# Shaping a nanobody against the strand edge of an aphid SUMO protein

An exposed β-strand poses a double chemical problem. Its backbone offers hydrogen bonds to a partner that lines up alongside it, while its side chains present a mixture of sulfur-containing, polar and acidic groups that the partner must also accommodate. Here the strand belonged to small ubiquitin-related modifier 2-A-like isoform X1 of Myzus persicae, and the binder was a nanobody. Structures and binding effects throughout were inferred by computation, not observed in experiments.

Target sequence: MDVRVAPEPGSPITLTVMGPGEYCTQFRMKNTCQFKKLMIAYSNVTRLILESLRFQFEGDIINETDTPYSKNLSDGDMIKVFQPMD

Starting nanobody: EVQLLESGGGLVQPGGSLRLSCAASGRTSSLVAMGWFRQAPGKGREFVATILIIGGHTYYGDSVKGRFTISRDNSKNTAYLQMNSLRAEDTAVYYCAATTLTSIRVGDERSYQYWGQGTQVTVSS

Here is the predicted structure of the unmutated complex.
Amino acid sequence: MDVRVAPEPGSPITLTVMGPGEYCTQFRMKNTCQFKKLMIAYSNVTRLILESLRFQFEGDIINETDTPYSKNLSDGDMIKVFQPMD
Amino acid sequence: EVQLLESGGGLVQPGGSLRLSCAASGRTSSLVAMGWFRQAPGKGREFVATILIIGGHTYYGDSVKGRFTISRDNSKNTAYLQMNSLRAEDTAVYYCAATTLTSIRVGDERSYQYWGQGTQVTVSS
């Protein structure tokens, strides 16, 4: 039986961001926090230019105004980052 | 503050199988990844496999893909390496490794902070 517990808005979530070269970064955030904050944090940690990065979950583009809650992400879900100009 | 204890090494014939275990103890709640590296005599450490604690995503070195499987028992803080179709070239000391760093390159030994003492795997007829 696949039991899904819908977390309350505002709950913490840990997400894995996988970039080129199998560079893996974990971020912890509230599930109601917009992805813009994660995208900026990733750009700062990696020193990559934010405007050159594309973030995807299961092949779908993540918009900076989306939240883990609005996209139904779960703890441990993986966000892939692409740098298409390279 | 994290201790790693490997077990399950030994002597096995080519084509055989072996299962390694790595038990983590201490302050394990902040672990990000657990994995395995190996070192044959006179060679550097080679990446074997890693599993991410949150999410369970797995990664393998090219030489072991399709033959080795890493898994984890969350209730026991234990990682396992199932090694199938073993070859003489798999002969090495296998080291369990773990890290609490939130930014790592999965196959890079420099990303791992904690290391076990190693367990010998010998594949010989």

Residues are numbered sequentially along each chain, not by an antibody scheme. Target residues are identified as such, and all others belong to the nanobody.

In the starting model, CDR3 ran beside the target strand, with Thr102, Ile104 and Val106 forming backbone hydrogen bonds to the target's Gln26, Cys24 and Glu22, respectively. CDR2 covered the neighbouring target surface, including Thr14, Met18 and Met78, while Val32 in CDR1 touched the target's Gln26. This design was the first running best, and each variant was built from and compared with the running best of the time.

## Gly55→Pro, Tyr59→Asp and Arg105→Lys

This variant was predicted to bind worse. In CDR2, Pro55 reached the target's Thr16 and Met78, but Asp59 abandoned the tyrosine's contact with the target's Met18 and only grazed its Glu22. Lys105 in CDR3 lacked arginine's hydrogen bond to the target's Gly21 backbone, and His57 lost its bond to the target's Gly76. These losses plausibly outweighed the new packing.

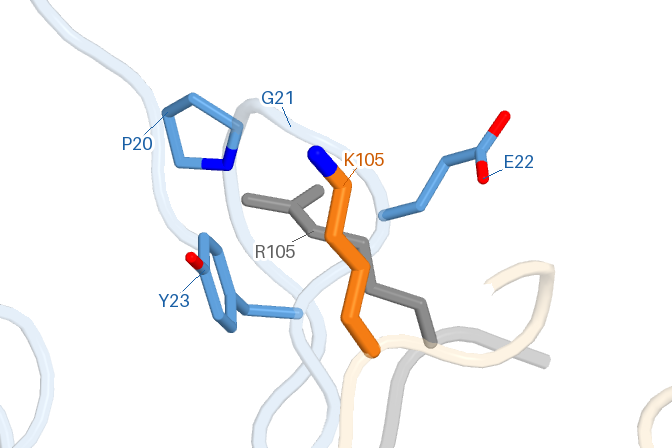
Arg105→Lys beside the target's Gly21, Glu22 and Tyr23, with the old side chain gray, the new one orange and target residues blue. Throughout, dashed lines are the polar contacts of just the one model drawn; the text goes by what most predictions agree on, which may be fewer bonds.

## Leu52→Phe, Val106→Ile and Gln113→Asn

The modelled interface was essentially unchanged in quality, and the starting design was kept. Phe52 in CDR2 touched the target's Cys24 as leucine had, while position 113 in CDR3 made no lasting contact either way. The longer Ile106 reached the target's Met18 and Cys24, without evident net benefit.

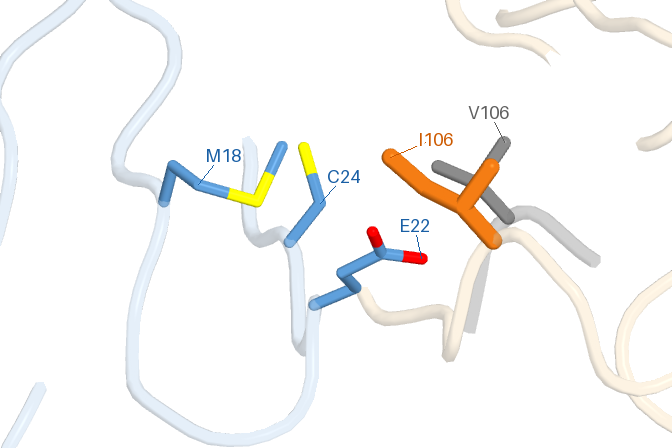
Val106→Ile with the target's Met18, Glu22 and Cys24.

## His57→Arg

This single substitution was predicted to destabilize the complex greatly. Histidine had both rested against the target's Met78 and hydrogen-bonded to its Gly76 backbone; arginine kept only the former contact. A compact ring apparently placed its polar group where a long, flexible side chain did not.

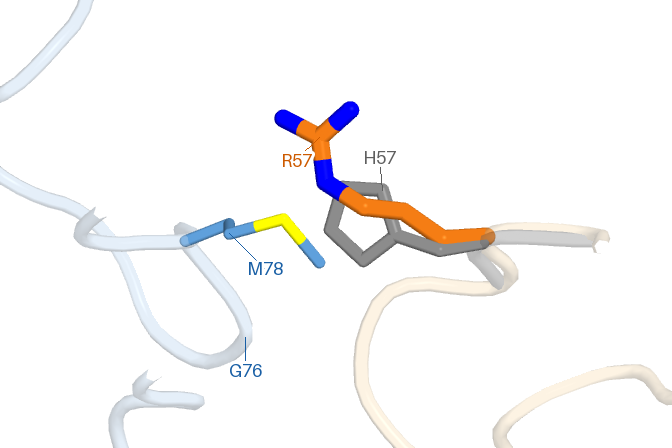
His57→Arg with the target's Gly76 and Met78.

## Leu52→Phe, Gly55→Ser and Tyr59→Glu

The variant scored far below the running best, and no reliable binding arrangement emerged. Phe52 had been tolerated earlier, so suspicion fell on the other CDR2 changes. Glu59 would put a charge where an aromatic ring had covered the target's Met18, although there was no dependable structure to test that explanation.

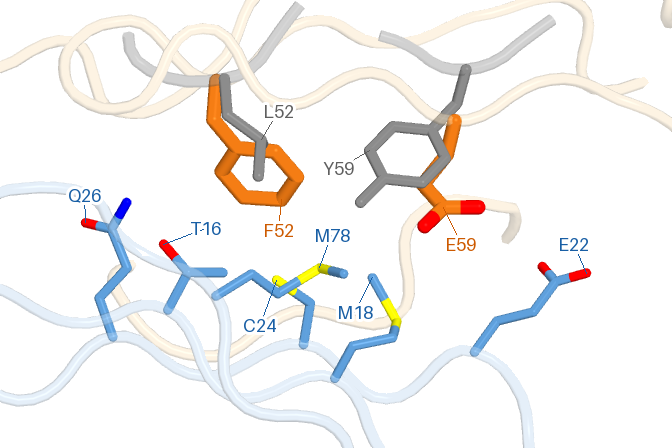
Leu52→Phe and Tyr59→Glu with the target's Met18, Glu22, Cys24 and Met78.

## Leu52→Phe, Ile104→Phe and Val106→Phe

The modelled interface improved, and this variant became the running best. Phe52 now spanned the target's Thr16, Met18 and Cys24. In CDR3, Phe104 added side-chain contact with the target's Cys24 and Phe106 lay against its Met18 and Glu22, both keeping their backbone bonds. Tyr59 also reached the target's Met78. Aromatic faces pair well with polarizable sulfur, which may explain the gain, but the credit belonged to the substitutions as a group.

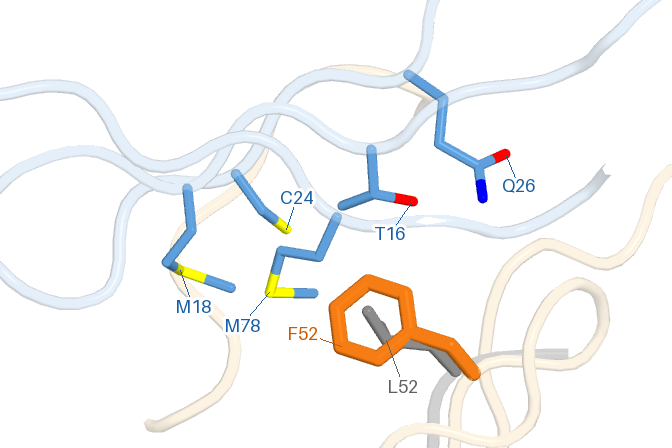
Leu52→Phe with the target's Thr16, Met18 and Cys24.

## Ile54→Gln, Arg105→Phe and Phe106→Asn

Predicted binding was much worse, and the nanobody could not be placed with confidence. Polar amides replaced nonpolar side chains that had met the target's Thr14 and Asp75 (from position 54) and Met18 (from position 106). Phenylalanine at 105 also had no side-chain donor for the target's Gly21. Any of these changes could have been responsible.

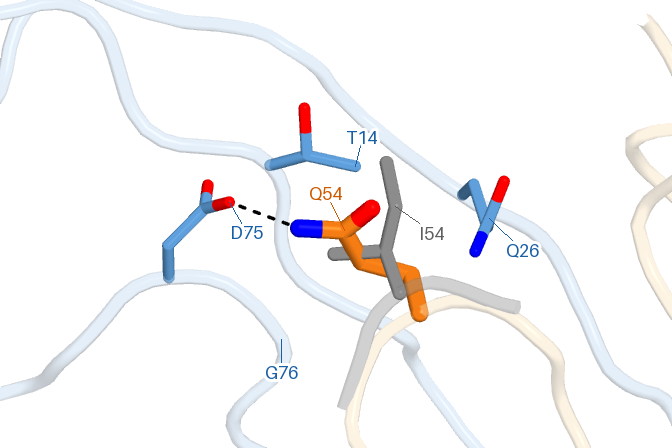
Ile54→Gln with the target's Thr14, Asp75 and Gly76.

## Gly55→Arg, Phe104→Tyr and Phe106→Tyr

Together these were predicted to destabilize the complex severely. Both tyrosines preserved the phenylalanines' contacts. Arg55, where glycine had scarcely met the target, formed a salt bridge with the target's Asp77 but also approached its like-charged Arg4. Meanwhile His57 lost its bond to the target's Gly76, and Ile54 left the target's Thr14. Disturbance of CDR2 was a plausible cause, though the added hydroxyls may also have carried a cost.

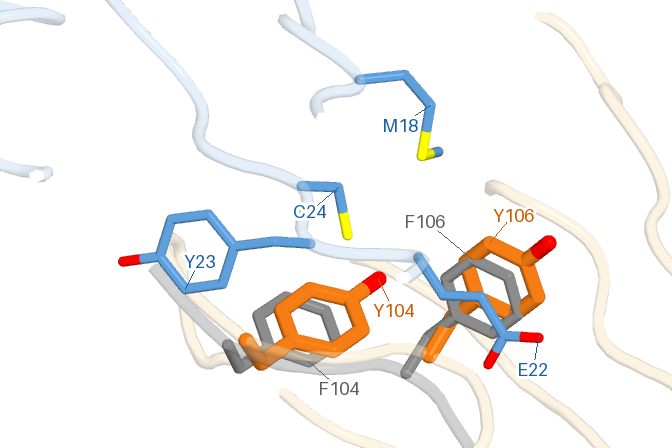
Phe106→Tyr and Phe104→Tyr with the target's Met18, Glu22 and Cys24.

## Val32→Thr, His57→Leu and Arg105→Asn

This combination scored well below the running best. Thr32 only brushed the target's Gln26, and Asn105 kept the bond to the target's Gly21 while trading contact with its Tyr23 for Glu22. Leu57 touched the target's Thr16 and Met78 but could not hydrogen-bond to its Gly76, repeating the loss seen with arginine.

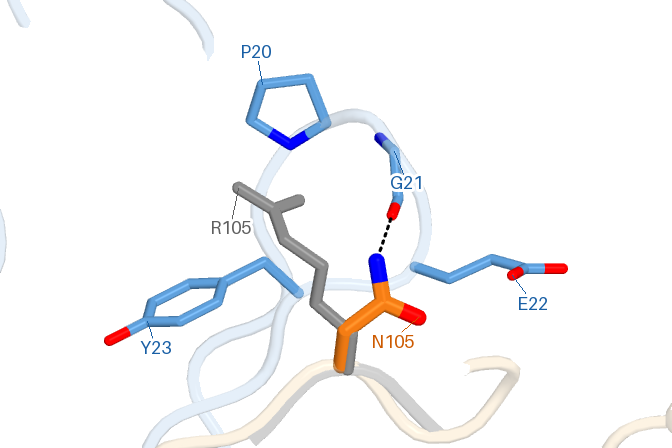
Arg105→Asn with the target's Gly21, Glu22 and Tyr23.

## Ser29→Phe

Predicted binding stayed about level, and the substitution was not retained. Neither side chain at this CDR1 position made steady contact with the target, so the added ring apparently had nothing to cover.

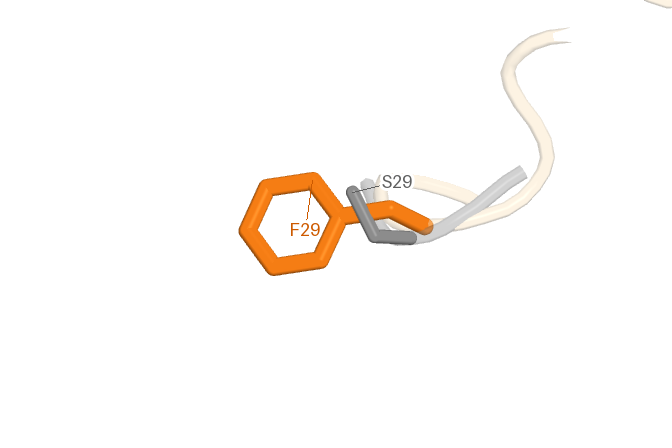
Ser29→Phe, with no target residue near enough to be drawn.

## Phe52→Trp, Gly55→Leu and Tyr59→Ile

The modelled interface deteriorated sharply. Despite its size, Trp52 kept only the contact with the target's Cys24, losing its Thr16 and Met18. Leu55 met the target's Gly76, but Ile59 no longer reached its Met78, and Val32 and Ile54 lost contacts too. Shape seemed to matter more than hydrophobic bulk in CDR2.

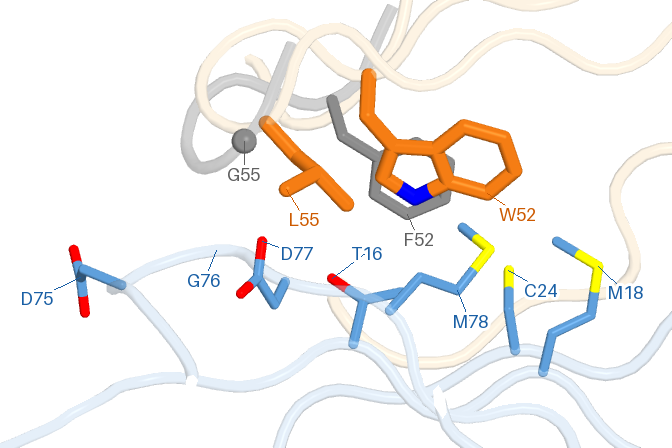
Phe52→Trp and Gly55→Leu with the target's Thr16, Met18, Cys24 and Gly76.

## Ile54→Leu, Tyr59→Phe and Ser103→Thr

This variant was predicted to bind better and became the running best. Leu54 kept its contacts with the target's Thr14 and Asp75 and extended to its Gly76. Phe59 covered the target's Met18 and Met78 without needing a hydroxyl. In CDR3, Thr103 retained serine's hydrogen bond to the target's Thr25 and now also nestled against that residue. These conservative changes probably refined the fit, although none was tested alone.

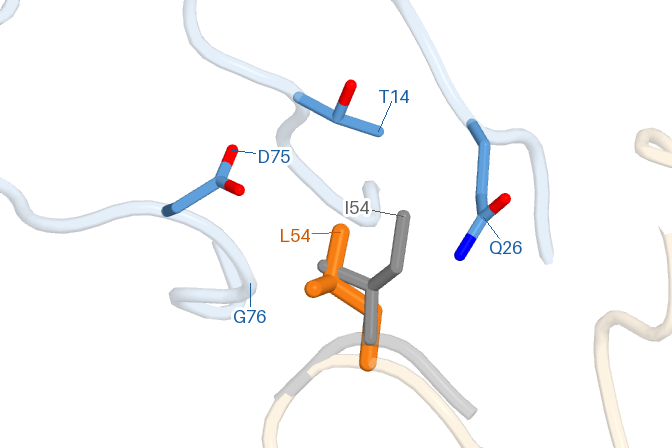
Ile54→Leu with the target's Thr14, Asp75 and Gly76.

## Val32→Ala, Phe59→Arg and Phe104→Tyr

A large loss of stability was predicted. Ala32 gave up an already faint contact with the target's Gln26, and Arg59 stayed on the target's Met18 but left its Met78. Tyr104 again preserved the contacts of phenylalanine. A charged chain in place of a ring over the methionines was a likely liability, though not an isolated one.

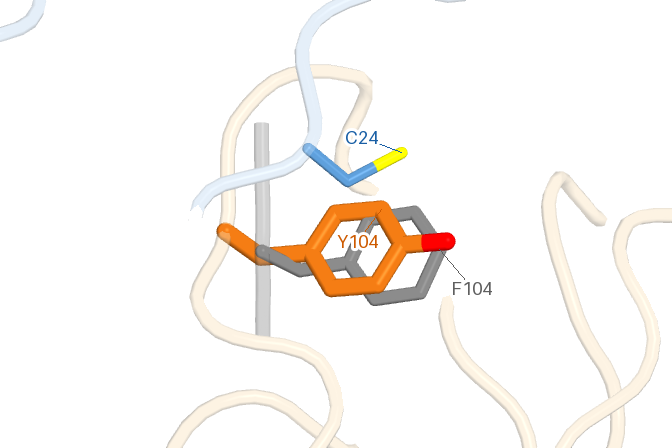
Phe104→Tyr with the target's Cys24.

## Phe106→Lys

On its own, this substitution was predicted to make binding much worse. Lysine kept the backbone bond to the target's Glu22, added a salt bridge to it and still touched the target's Met18. However, Thr103 lost its contact with the target's Tyr23 and its bond to the target's Thr25. The ion pair apparently could not replace a nonpolar side chain that helped seat the loop.

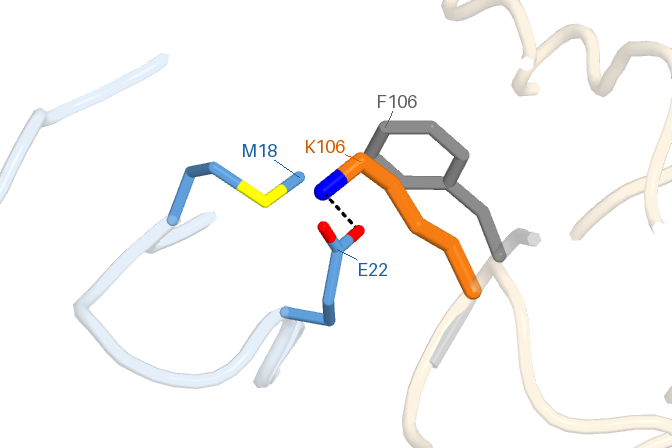
Phe106→Lys with the target's Met18 and Glu22.

## His57→Ile, Thr103→Pro and Gly107→His

The variant fell far below the running best. Ile57 lost the bond to the target's Gly76 and the contact with its Met78. Pro103 reached the target's Val45 but left its Thr25, while His107 hydrogen-bonded to the target's Glu22, as glycine's backbone had. Thr102 lost its backbone bond to the target's Gln26, suggesting that proline, a poor strand former, had distorted the pairing.

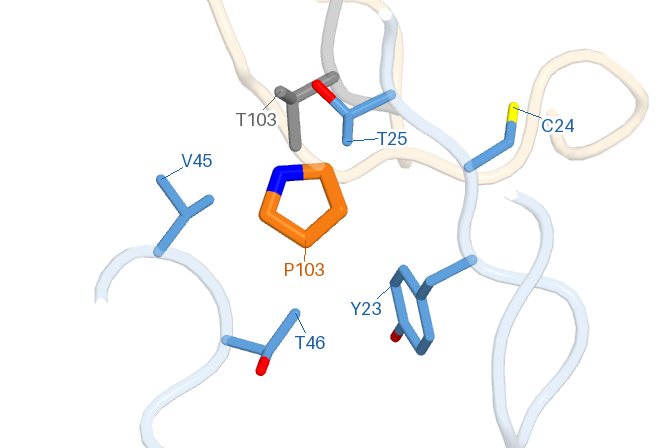
Thr103→Pro with the target's Tyr23, Thr25 and Val45.

## Ala33→Ile

This CDR1 substitution was predicted to stabilize the complex and was carried forward as the running best. Neither alanine nor isoleucine made steady contact with the target. Nevertheless, Phe52, Arg105 and Phe106 gained contacts with the target's Met78, Glu22 and Cys24, respectively, while Thr103 let go of the target's Thr25. The larger side chain may have acted indirectly, by supporting the binding loops from within the nanobody.

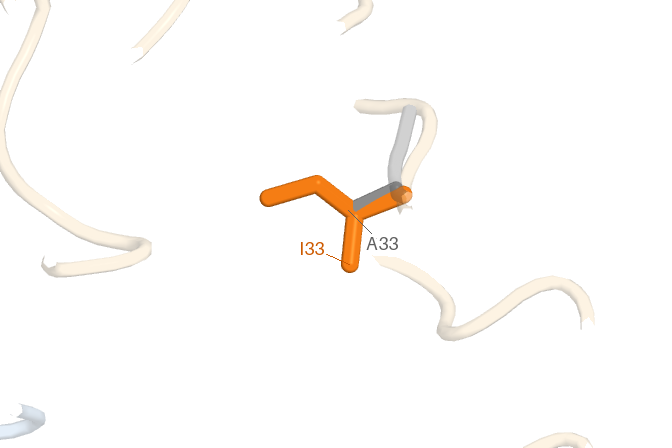
Ala33→Ile, with no target residue close enough to appear.

## Phe52→Leu, Leu54→Ile and Phe104→Ile

Restoring these starting residues made the modelled interface deteriorate greatly. Leu52 fell short of the target's Met78, Ile54 withdrew from its Asp75 and Gly76, and Ile104 kept only the backbone bond to its Cys24. Phe106 also left the target's Cys24, consistent with a general loosening of the packing.

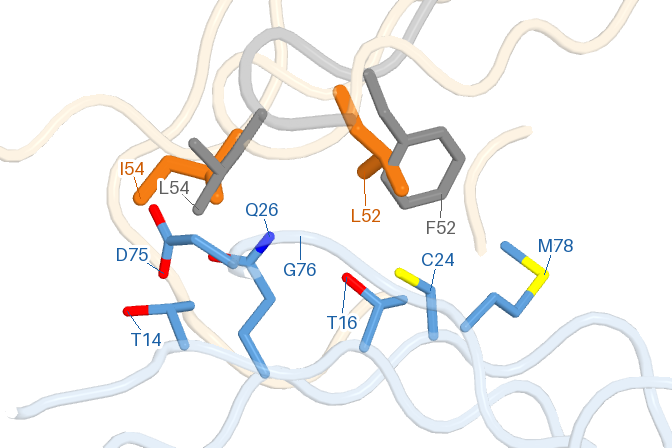
Leu54→Ile and Phe52→Leu with the target's Cys24, Asp75, Gly76 and Met78.

## Phe52→Tyr, His57→Met and Arg105→Trp

This variant scored far below the running best and yielded no trustworthy docked structure. Methionine could not supply histidine's bond to the target's Gly76, and Trp105 replaced the arginine that had bonded to the target's Gly21. Tyr52 also added a hydroxyl to a ring that had faced sulfur-bearing residues. The separate effects remained unknown.

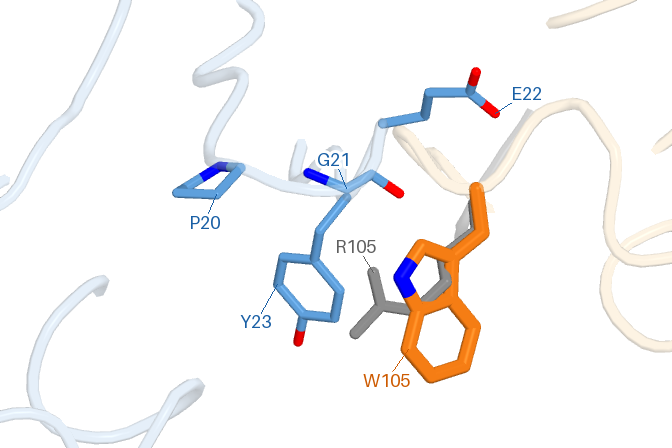
Arg105→Trp, laid onto the earlier design's pose, with the target's Gly21, Glu22 and Tyr23.

## Phe52→Leu, Phe106→Ile and Glu109→Pro

No clear change in binding was predicted, so the running best stood. Leu52 touched only the target's Thr16, and Ile106 left the target's Met18 while keeping its Glu22 and Cys24 contacts. Position 109 in CDR3 remained out of steady contact. The thinner packing did not explain the even result, but this combination showed that the rings at 52 and 106 were not indispensable.

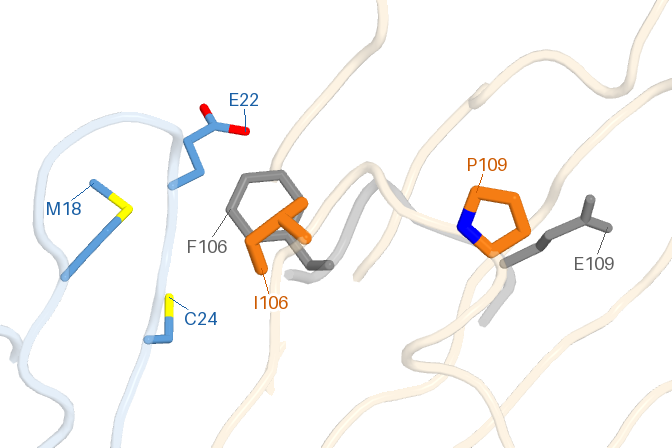
Phe106→Ile and Glu109→Pro with the target's Met18, Glu22 and Cys24.

## Phe52→Met, Thr102→Asn and Phe104→Ile

These substitutions were predicted to destabilize the complex substantially. Met52 exchanged the target's Met78 for its Gln26, and Asn102 kept threonine's backbone bond to that glutamine. Ile104 again lost side-chain contact with the target's Cys24. Since a smaller residue at 52 had just been tolerated, losing the ring at 104 was a plausible cause, though never tested alone.

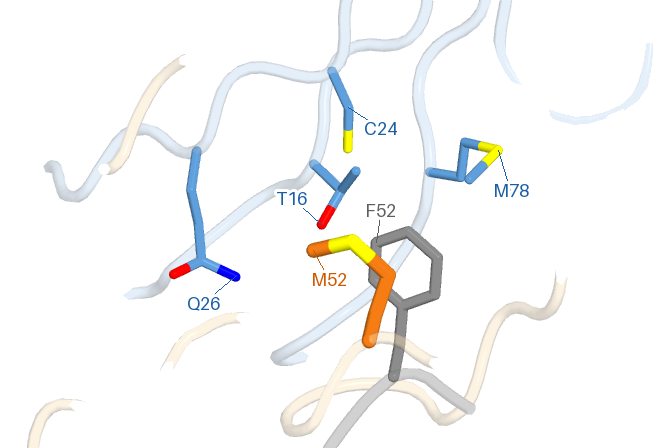
Phe52→Met with the target's Thr16, Cys24, Gln26 and Met78.

## The final design and the target's preferences

The best design overall was the variant that introduced Ala33→Ile. It also carried Leu52→Phe, Ile54→Leu, Tyr59→Phe, Ser103→Thr, Ile104→Phe and Val106→Phe. It was predicted to bind far better than the starting nanobody, with a confidently modelled interface.

Final nanobody: EVQLLESGGGLVQPGGSLRLSCAASGRTSSLVIMGWFRQAPGKGREFVATIFILGGHTFYGDSVKGRFTISRDNSKNTAYLQMNSLRAEDTAVYYCAATTLTTFRFGDERSYQYWGQGTQVTVSS

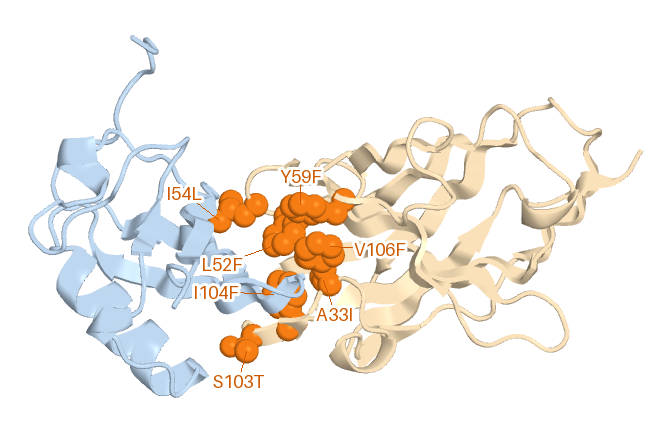
The whole final complex, with the target pale blue, the nanobody pale orange and side chains that differ from the start shown as orange spheres.

The predictions favored a CDR3 whose backbone paired with the target's Gln26, Cys24 and Glu22 through positions 102, 104 and 106. Around that pairing, they favored phenylalanines at 52, 59, 104 and 106 over the target's Met18, Cys24 and Met78. Leucine at 52 and isoleucine at 106 were tolerated, whereas every variant that gave up Phe104 scored far lower. Leu54 suited the target's Thr14, Asp75 and Gly76, Thr103 lay against its Tyr23, and Ile33 helped without touching the target.

The favored polar side chains were those that reached the target's backbone: His57 to its Gly76 and Arg105 to its Gly21. Every variant that replaced either residue, or Gly55, scored lower, though only His57 was changed in isolation. The predictions argued against lysine at 106 and, less directly, against charge at 59, tryptophan at 52 and proline at 103. New salt bridges did not rescue the variants that formed them; the modelled site favored close nonpolar packing around intact backbone hydrogen bonds.